The starting design was a 122-residue nanobody modelled against a DUF982 domain-containing protein from the Rhizobium/Agrobacterium group.

Target sequence: MRFDMFKSFPTIILVFAEGKDRKVIHTAREAAQLLLKEWPTDDGEEFLTAVSICLEVLTGESEPEKLHEAIVRAAYEAGIAAITTDNRLGIFRIYPVSEAR

Starting nanobody: QVQLVESGGGLVQPGGSLRLSCAASGRPFVFRDALAMAWFRQAPGQGLEAVATIVVSGGSTYYADSVKGRFTISRDNSKNTLYLQMNSLRAEDTAVYYCAAASDDYPFLLYWGQGTLVTVSS

In silico complex, binder last:
């Protein structure tokens, strides 16, 4: 196990508790802690996909871009708003909550 | 120091079955205390692919579309062992298979092994 295997991705801000709690993540380790310890569900299809990709990235053998998109999809599924950055373009993207949760 | 050791790989004909096992050494409770466990695979010249995952809370499972209905992930807490039952094997399932466990230890760690080779020869 080596700390240099935790590559970063562009920032994701996740907004919980109807806007009253925010979590900021940059790495697969931070994503794993959030998904496995703080996520409001444990059986959503996008959630399970995000966990699987997260573990894959934590091996150090996969690129974190897959995880970035997977987290946004899992957030939408769970009714969690997400704000992402694109460092190449200097913009923010806002992903509103889904009605389906 | 925890080591995950995969076993059960080998050469098998298309349509055959294999059961992969993953045991933890050095820390016998790693699967009992894990938050998630998974099998990955890597075919020659391909990236790493998550094949099957168990999220311990709730017991929910994920399977890649390519293996749904053919592969089953399971665990036996009494033996501290993770399994992958692989049925109806195909040539495209040829890969090195790795097991992994995410522990709530400090620091938060992913334990993973050195892999076991599965070859499906037509």
């Amino acid at each position: 196990m080596r700390f240099d295997m935790f590559k970063s991705f562009p920032t994701i801000i996740l907004v919980f508790a109807e806007g009253k709690d925010r979590k900021v993540i940059h790495t697969a380790r931070e994503a794993a802690q959030l998904l496995l310890k703080e996520w409001p569900t444990d059986d959503g299809e996008e959630f399970l996909t995000a966990v699987s990709i997260c573990l894959e990235v934590l091996t150090g053998e996969s690129e974190p871009e897959k995880l970035h998109e997977a987290i946004v999809r899992a957030a939408y599924e769970a009714g969690i708003a997400a704000i992402t950055t694109d460092n190449r373009l200097g913009i923010f993207r806002i992903y509103p909550v889904s009605e389906a949760r | 120091q925890v080591q995950l050791v995969e076993s059960g790989g080998g050469l098998v004909q298309p349509g055959g079955s294999l059961r992969l096992s993953c045991a933890a050494s050095g820390r016998p409770f790693v699967f009992r205390d894990a938050l998630a466990m998974a099998w990955f695979r890597q075919a020659p010249g391909q990236g790493l692919e998550a094949v099957a995952t168990i999220v311990v809370s709730g017991g929910s499972t994920y399977y890649a579309d390519s293996v749904k209905g053919r592969f089953t992930i399971s665990r036996d807490n009494s033996k501290n062992t993770l399994y992958l039952q692989m049925n109806s094997l195909r040539a495209e399932d040829t890969a090195v298979y790795y097991c992994a466990a995410a522990s709530d230890d400090y620091p938060f760690l992913l334990y993973w092994g050195q892999g076991t080779l599965v070859t499906v020869s037509s």

All structures and binding outcomes here were predicted by computer, not measured. Residues are numbered sequentially along each chain, not by an antibody scheme, and every mutation is in the nanobody.

The nanobody sat on a largely helical surface. In CDR1, L35 and A36 lay against target L36. In CDR2, V55 touched target F47, L48 and V51, while T53 hydrogen-bonded to target S52, and S57 and S60 to target D42. In CDR3, D104 formed a salt bridge with target K37, and F108 and L110 added packing. Framework residues F40, L48 and W112 gathered around target T59.

The first round changed A to M at position 36, V to A at 55 and F to Y at 108. The variant was predicted to bind far less avidly than the starting design, which remained the current lead. It could not be placed reliably on the target, so its contacts were unknown. All three original side chains had made nonpolar contacts, and disturbing any of them could have been costly.

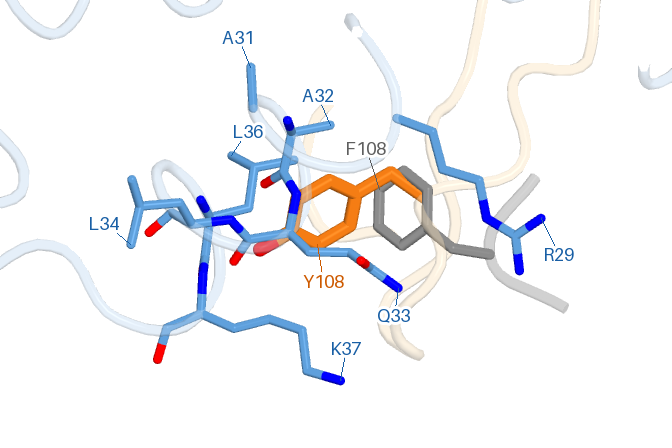
F to Y at position 108, laid onto the earlier pose near target A32, Q33 and L36, with the old side chain gray, the new one orange and target residues blue. Dashes in these pictures mark polar contacts in a single prediction; the description keeps to bonds found in a majority of the models.

Round two combined M to P at position 37, V to Y at 55 and L to A at 110. This binder was predicted to underperform the current lead badly, and no dependable pose emerged. Alanine may have been too short to replace L110 against target L55, L58 and T59, though the bulky tyrosine and backbone-restricting proline were also suspects.

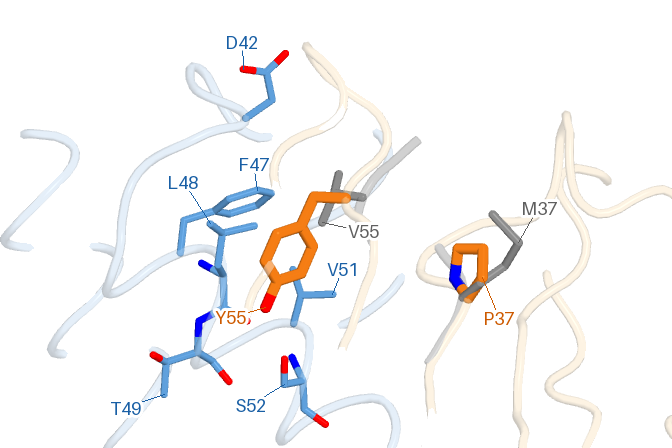
V to Y at position 55 and M to P at 37, laid onto the earlier pose with target F47, L48 and V51.

With L to F at position 35, F to V at 108 and L to Y at 109 in round three, binding was expected to fall sharply below the current lead's. Binder L35 had rested on target L36 and K37, and F108 on target A32, Q33 and L36. Altering both may have spoiled that patch, but the new pose was too uncertain to tell.

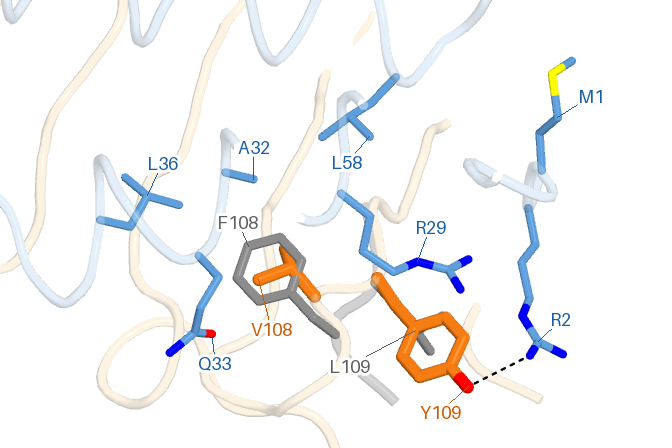
F to V at position 108 and L to Y at 109, with target R29, A32, Q33 and L36.

Round four introduced A to M at position 38, A to K at 102 and P to D at 107. The variant was likely, by prediction, to bind far less avidly than the current lead. Both alanines had only grazed target leucines. A lysine charge would be poorly suited to such nonpolar neighbours, although no reliable pose was available to support that explanation.

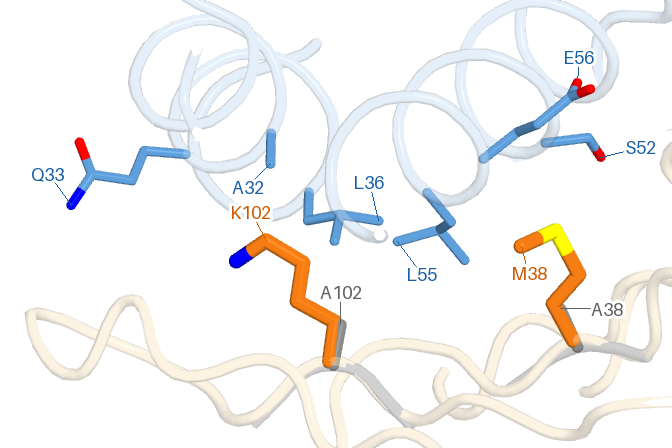
A to K at position 102 and A to M at 38, laid onto the earlier pose near target L36 and L55.

In round five, the binder with S to N at position 60 and L to W at 110 fell far short of the current lead in predicted binding, and its placement was unresolved. Asparagine may have disrupted the serine's bond to the target D42 backbone, or tryptophan may have crowded target L55, L58 and T59.

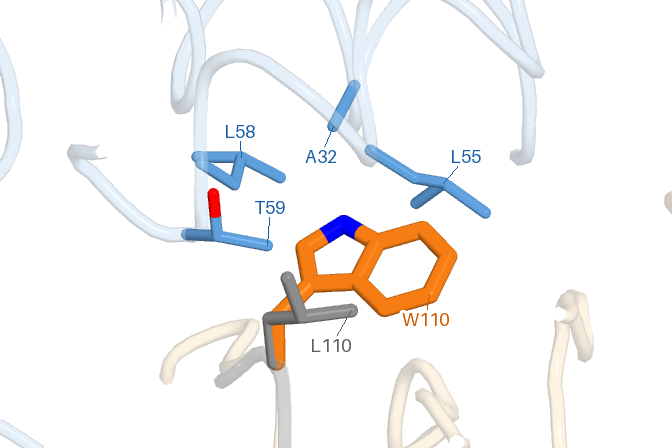
L to W at position 110, laid onto the earlier pose beside target L55, L58 and T59.

Round six paired V to S at position 55 with F to I at 108, and expected binding dropped steeply relative to the current lead. Again there was no trustworthy pose. A small polar serine was plausibly a poor substitute for valine against hydrophobic target F47, L48 and V51, but the isoleucine's effect could not be separated out.

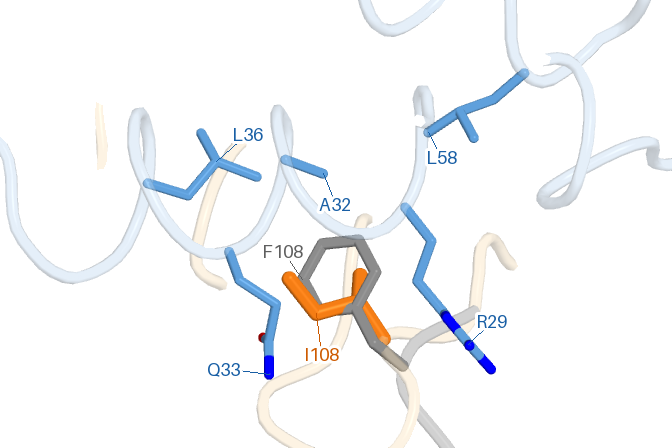
F to I at position 108, with target A32, Q33 and L36.

Round seven changed F to L at position 108 and L to R at 109. This variant was predicted to bind more avidly than the current lead and replaced it. L108 kept the contacts with target A32 and Q33, gave up target L36, and hydrogen-bonded through its backbone to target R29, which R109 merely brushed. Framework A50 also gained a backbone bond to target E56, suggesting that the pair let the nanobody settle differently.

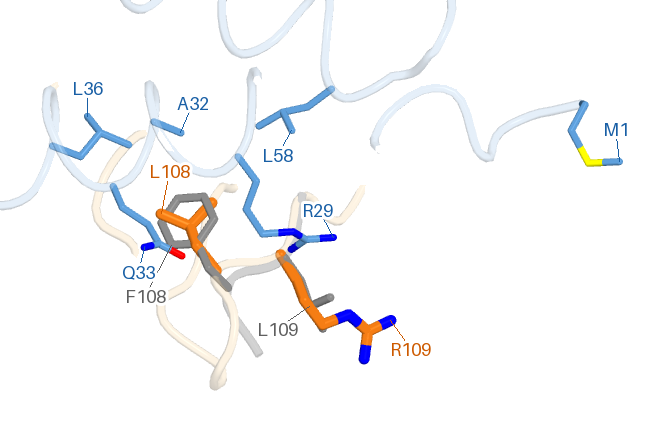
F to L at position 108 and L to R at 109, with target R29, A32 and Q33.

In round eight, the binder with G to S at position 58 and P to Q at 107 was predicted to outbind the current lead, and both mutations were kept. Where glycine had scarcely reached target D42, serine lay against it and bonded to its backbone. Q107 added a hydrogen bond to the existing contact with target R29. These gains apparently outweighed the loss of hydrogen bonds from binder A50, S60 and L108.

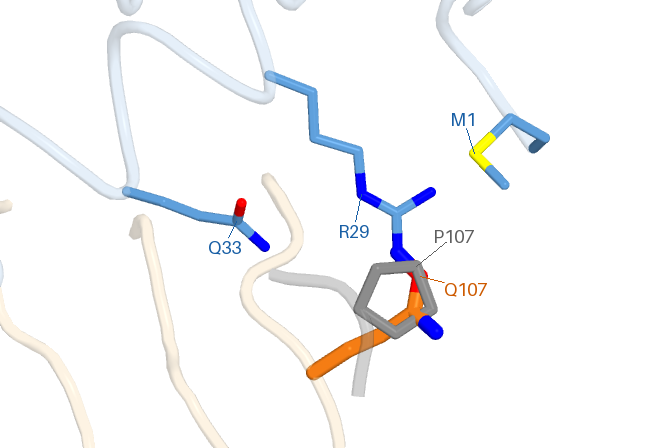
P to Q at position 107, with target R29 and Q33.

After S to Y at position 58 and L to W at 110 in round nine, binding was expected to decrease greatly from the current lead's. The pose was uncertain, but both mutations put large rings where smaller side chains already touched the target. Tryptophan at 110 had now featured in two large losses, though never alone.

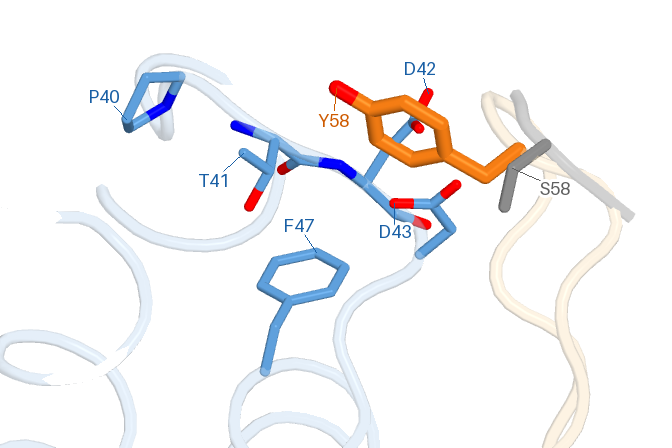
S to Y at position 58, laid onto the earlier pose near target T41, D42 and D43.

Round ten brought Y to H at position 62, Q to F at 107 and L to H at 108. The variant was predicted to bind much less avidly than the current lead and had no credible pose. Phenylalanine could not reproduce a side-chain hydrogen bond to target R29, and the polar histidines may have weakened packing, such as that of Y62 against target L48, T49 and S52.

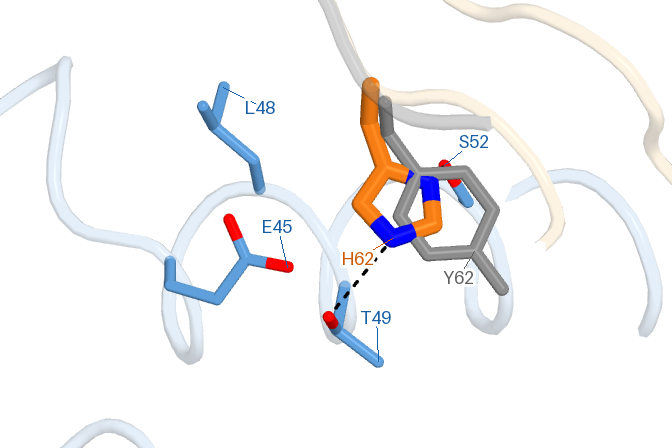
Y to H at position 62, with target L48, T49 and S52.

Round eleven changed S to R at position 57, A to L at 102 and Q to G at 107. This binder surpassed the current lead in computed binding and took its place. Whereas S57 had bonded to target D42, the longer arginine lay along that residue and reached the backbone of target L35, L36 and T41, a good use of its several hydrogen-bond donors. L102 made hydrophobic contact with target L55 and L58, taking over the former from L110. G107 held target R29 through its backbone, and the bonds from binder A50 and S60 returned. No single mutation could be given the credit.

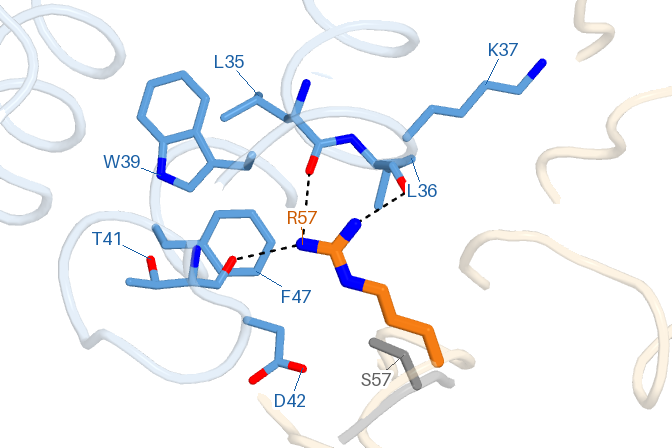
S to R at position 57, with target L35, L36, T41 and D42.

With V to F at position 30 and A to V at 36 in round twelve, expected binding sank far below the current lead's. Position 30 made no lasting contact before or after. V36 gained target V51 and L55, but binder V55 lost target F47, L48 and V51. The extra bulk at 36 may have displaced a more valuable contact.

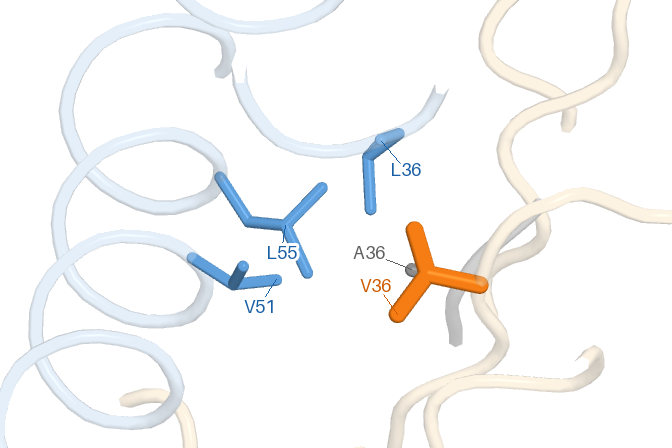
A to V at position 36, with target L36, V51 and L55.

Round thirteen tried M to P at position 37, S to T at 103 and G to P at 107. The variant was predicted to bind less avidly than the current lead. P107 touched target R29 without the backbone bond. Positions 37 and 103 made no steady contact, yet binder A36 lost target L36 and T53 lost its bond to target S52, perhaps because proline at 37 distorted the supporting backbone.

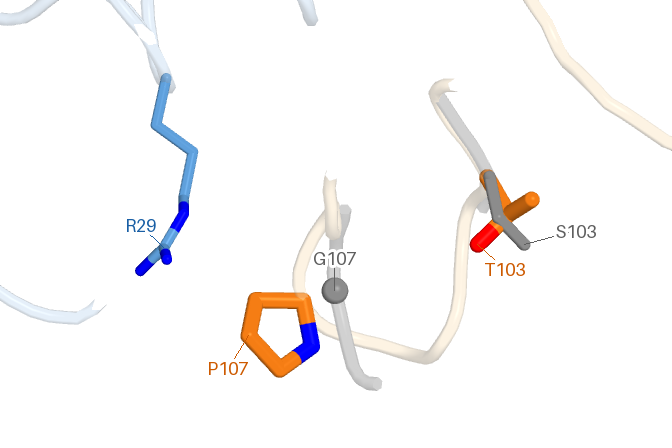
G to P at position 107 and S to T at 103, with target R29.

In round fourteen, the binder with G to P at position 107 and R to P at 109 roughly matched the current lead in predicted binding and was not adopted. Here P107 kept the backbone bond to target R29, which P109 only skimmed. Proline at 107 could therefore be tolerated, pointing toward the other mutations in the previous round's decline.

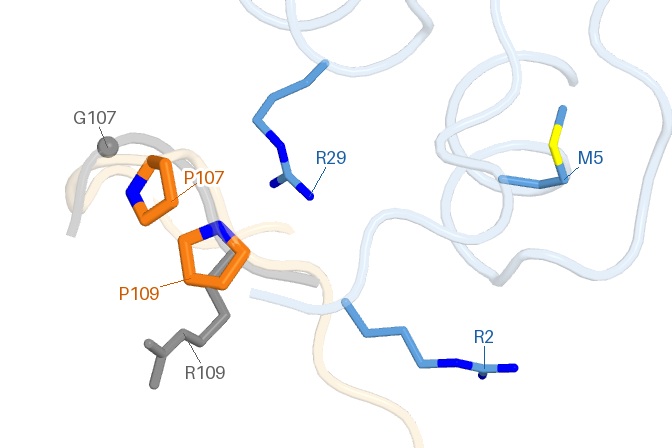
G to P at position 107 and R to P at 109, with target R2, M5 and R29.

Round fifteen combined V to W at position 55 with R to F at 109, and binding was expected to decrease heavily relative to the current lead. F109 hardly met the target. W55 traded target L48 for D42, while binder L35, A36 and R57 all lost interactions with target L36. The large ring probably shifted the interface, and new contacts from L102 and L108 to that leucine did not compensate.

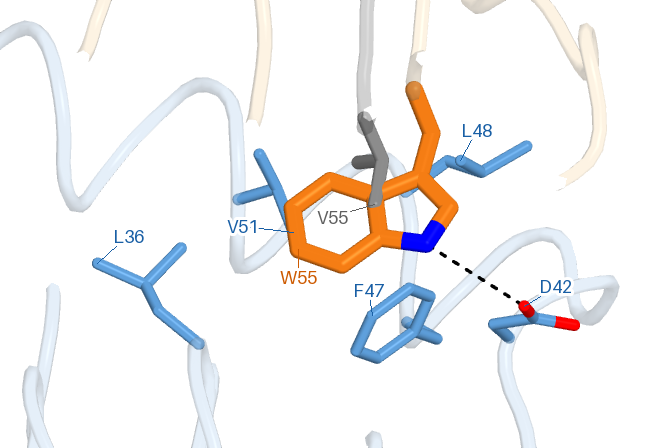
V to W at position 55, with target L36, D42, F47, L48 and V51.

Round sixteen changed T to A at position 53 and S to K at 58. The variant was modelled as binding less avidly than the current lead. Both hydroxyl groups were gone, as were the bonds to target S52 and the target D42 backbone. Binder R57 also lost its bonds to target L36 and T41 while gaining target K37. This thinner polar network probably explained the decline.

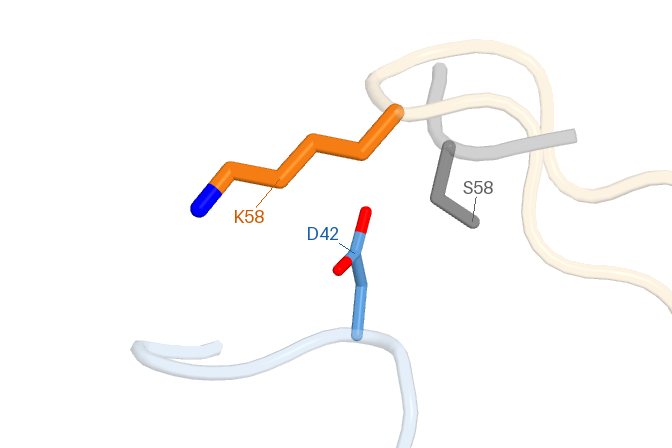
S to K at position 58, with target D42.

The best design overall was the lead from round eleven, predicted to bind far better than the start, with moderate confidence in its modelled interface. It carried S to R at position 57, G to S at 58, A to L at 102, P to G at 107, F to L at 108 and L to R at 109.

Final nanobody: QVQLVESGGGLVQPGGSLRLSCAASGRPFVFRDALAMAWFRQAPGQGLEAVATIVVRSGSTYYADSVKGRFTISRDNSKNTLYLQMNSLRAEDTAVYYCAALSDDYGLRLYWGQGTLVTVSS

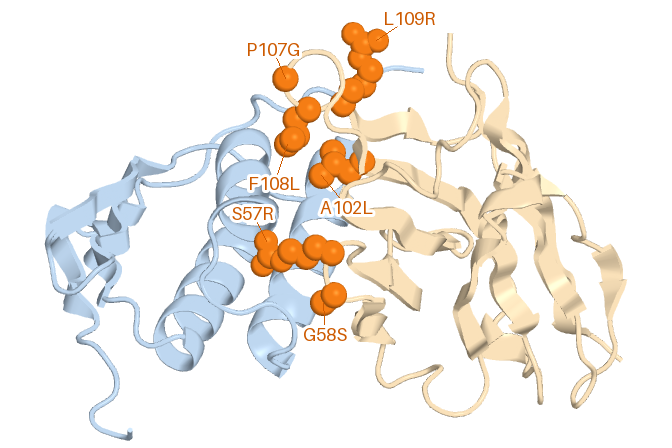
The whole final complex, with the target pale blue, the binder pale orange and side chains that differ from the start as orange spheres.

Because mutations always came in groups, the preferences of single positions remain inferences. On the target's helices, the predictions favor modest hydrophobic side chains: alanine at binder position 36, valine at 55, and leucine at 35, 102, 108 and 110, supported by Y62 and the framework around target T59. For the polar contacts, they favor an arginine at 57 that reaches the target backbone, small hydroxyl residues at 53, 58 and 60, and aspartate at 104 opposite target K37. Positions 107 and 109 appear more permissive, with a hydrogen bond from 107 to target R29 worth keeping. The predictions argue against replacing V55, enlarging A36, resizing L110, or placing a charge at 102, a large side chain at 58 or proline at 37.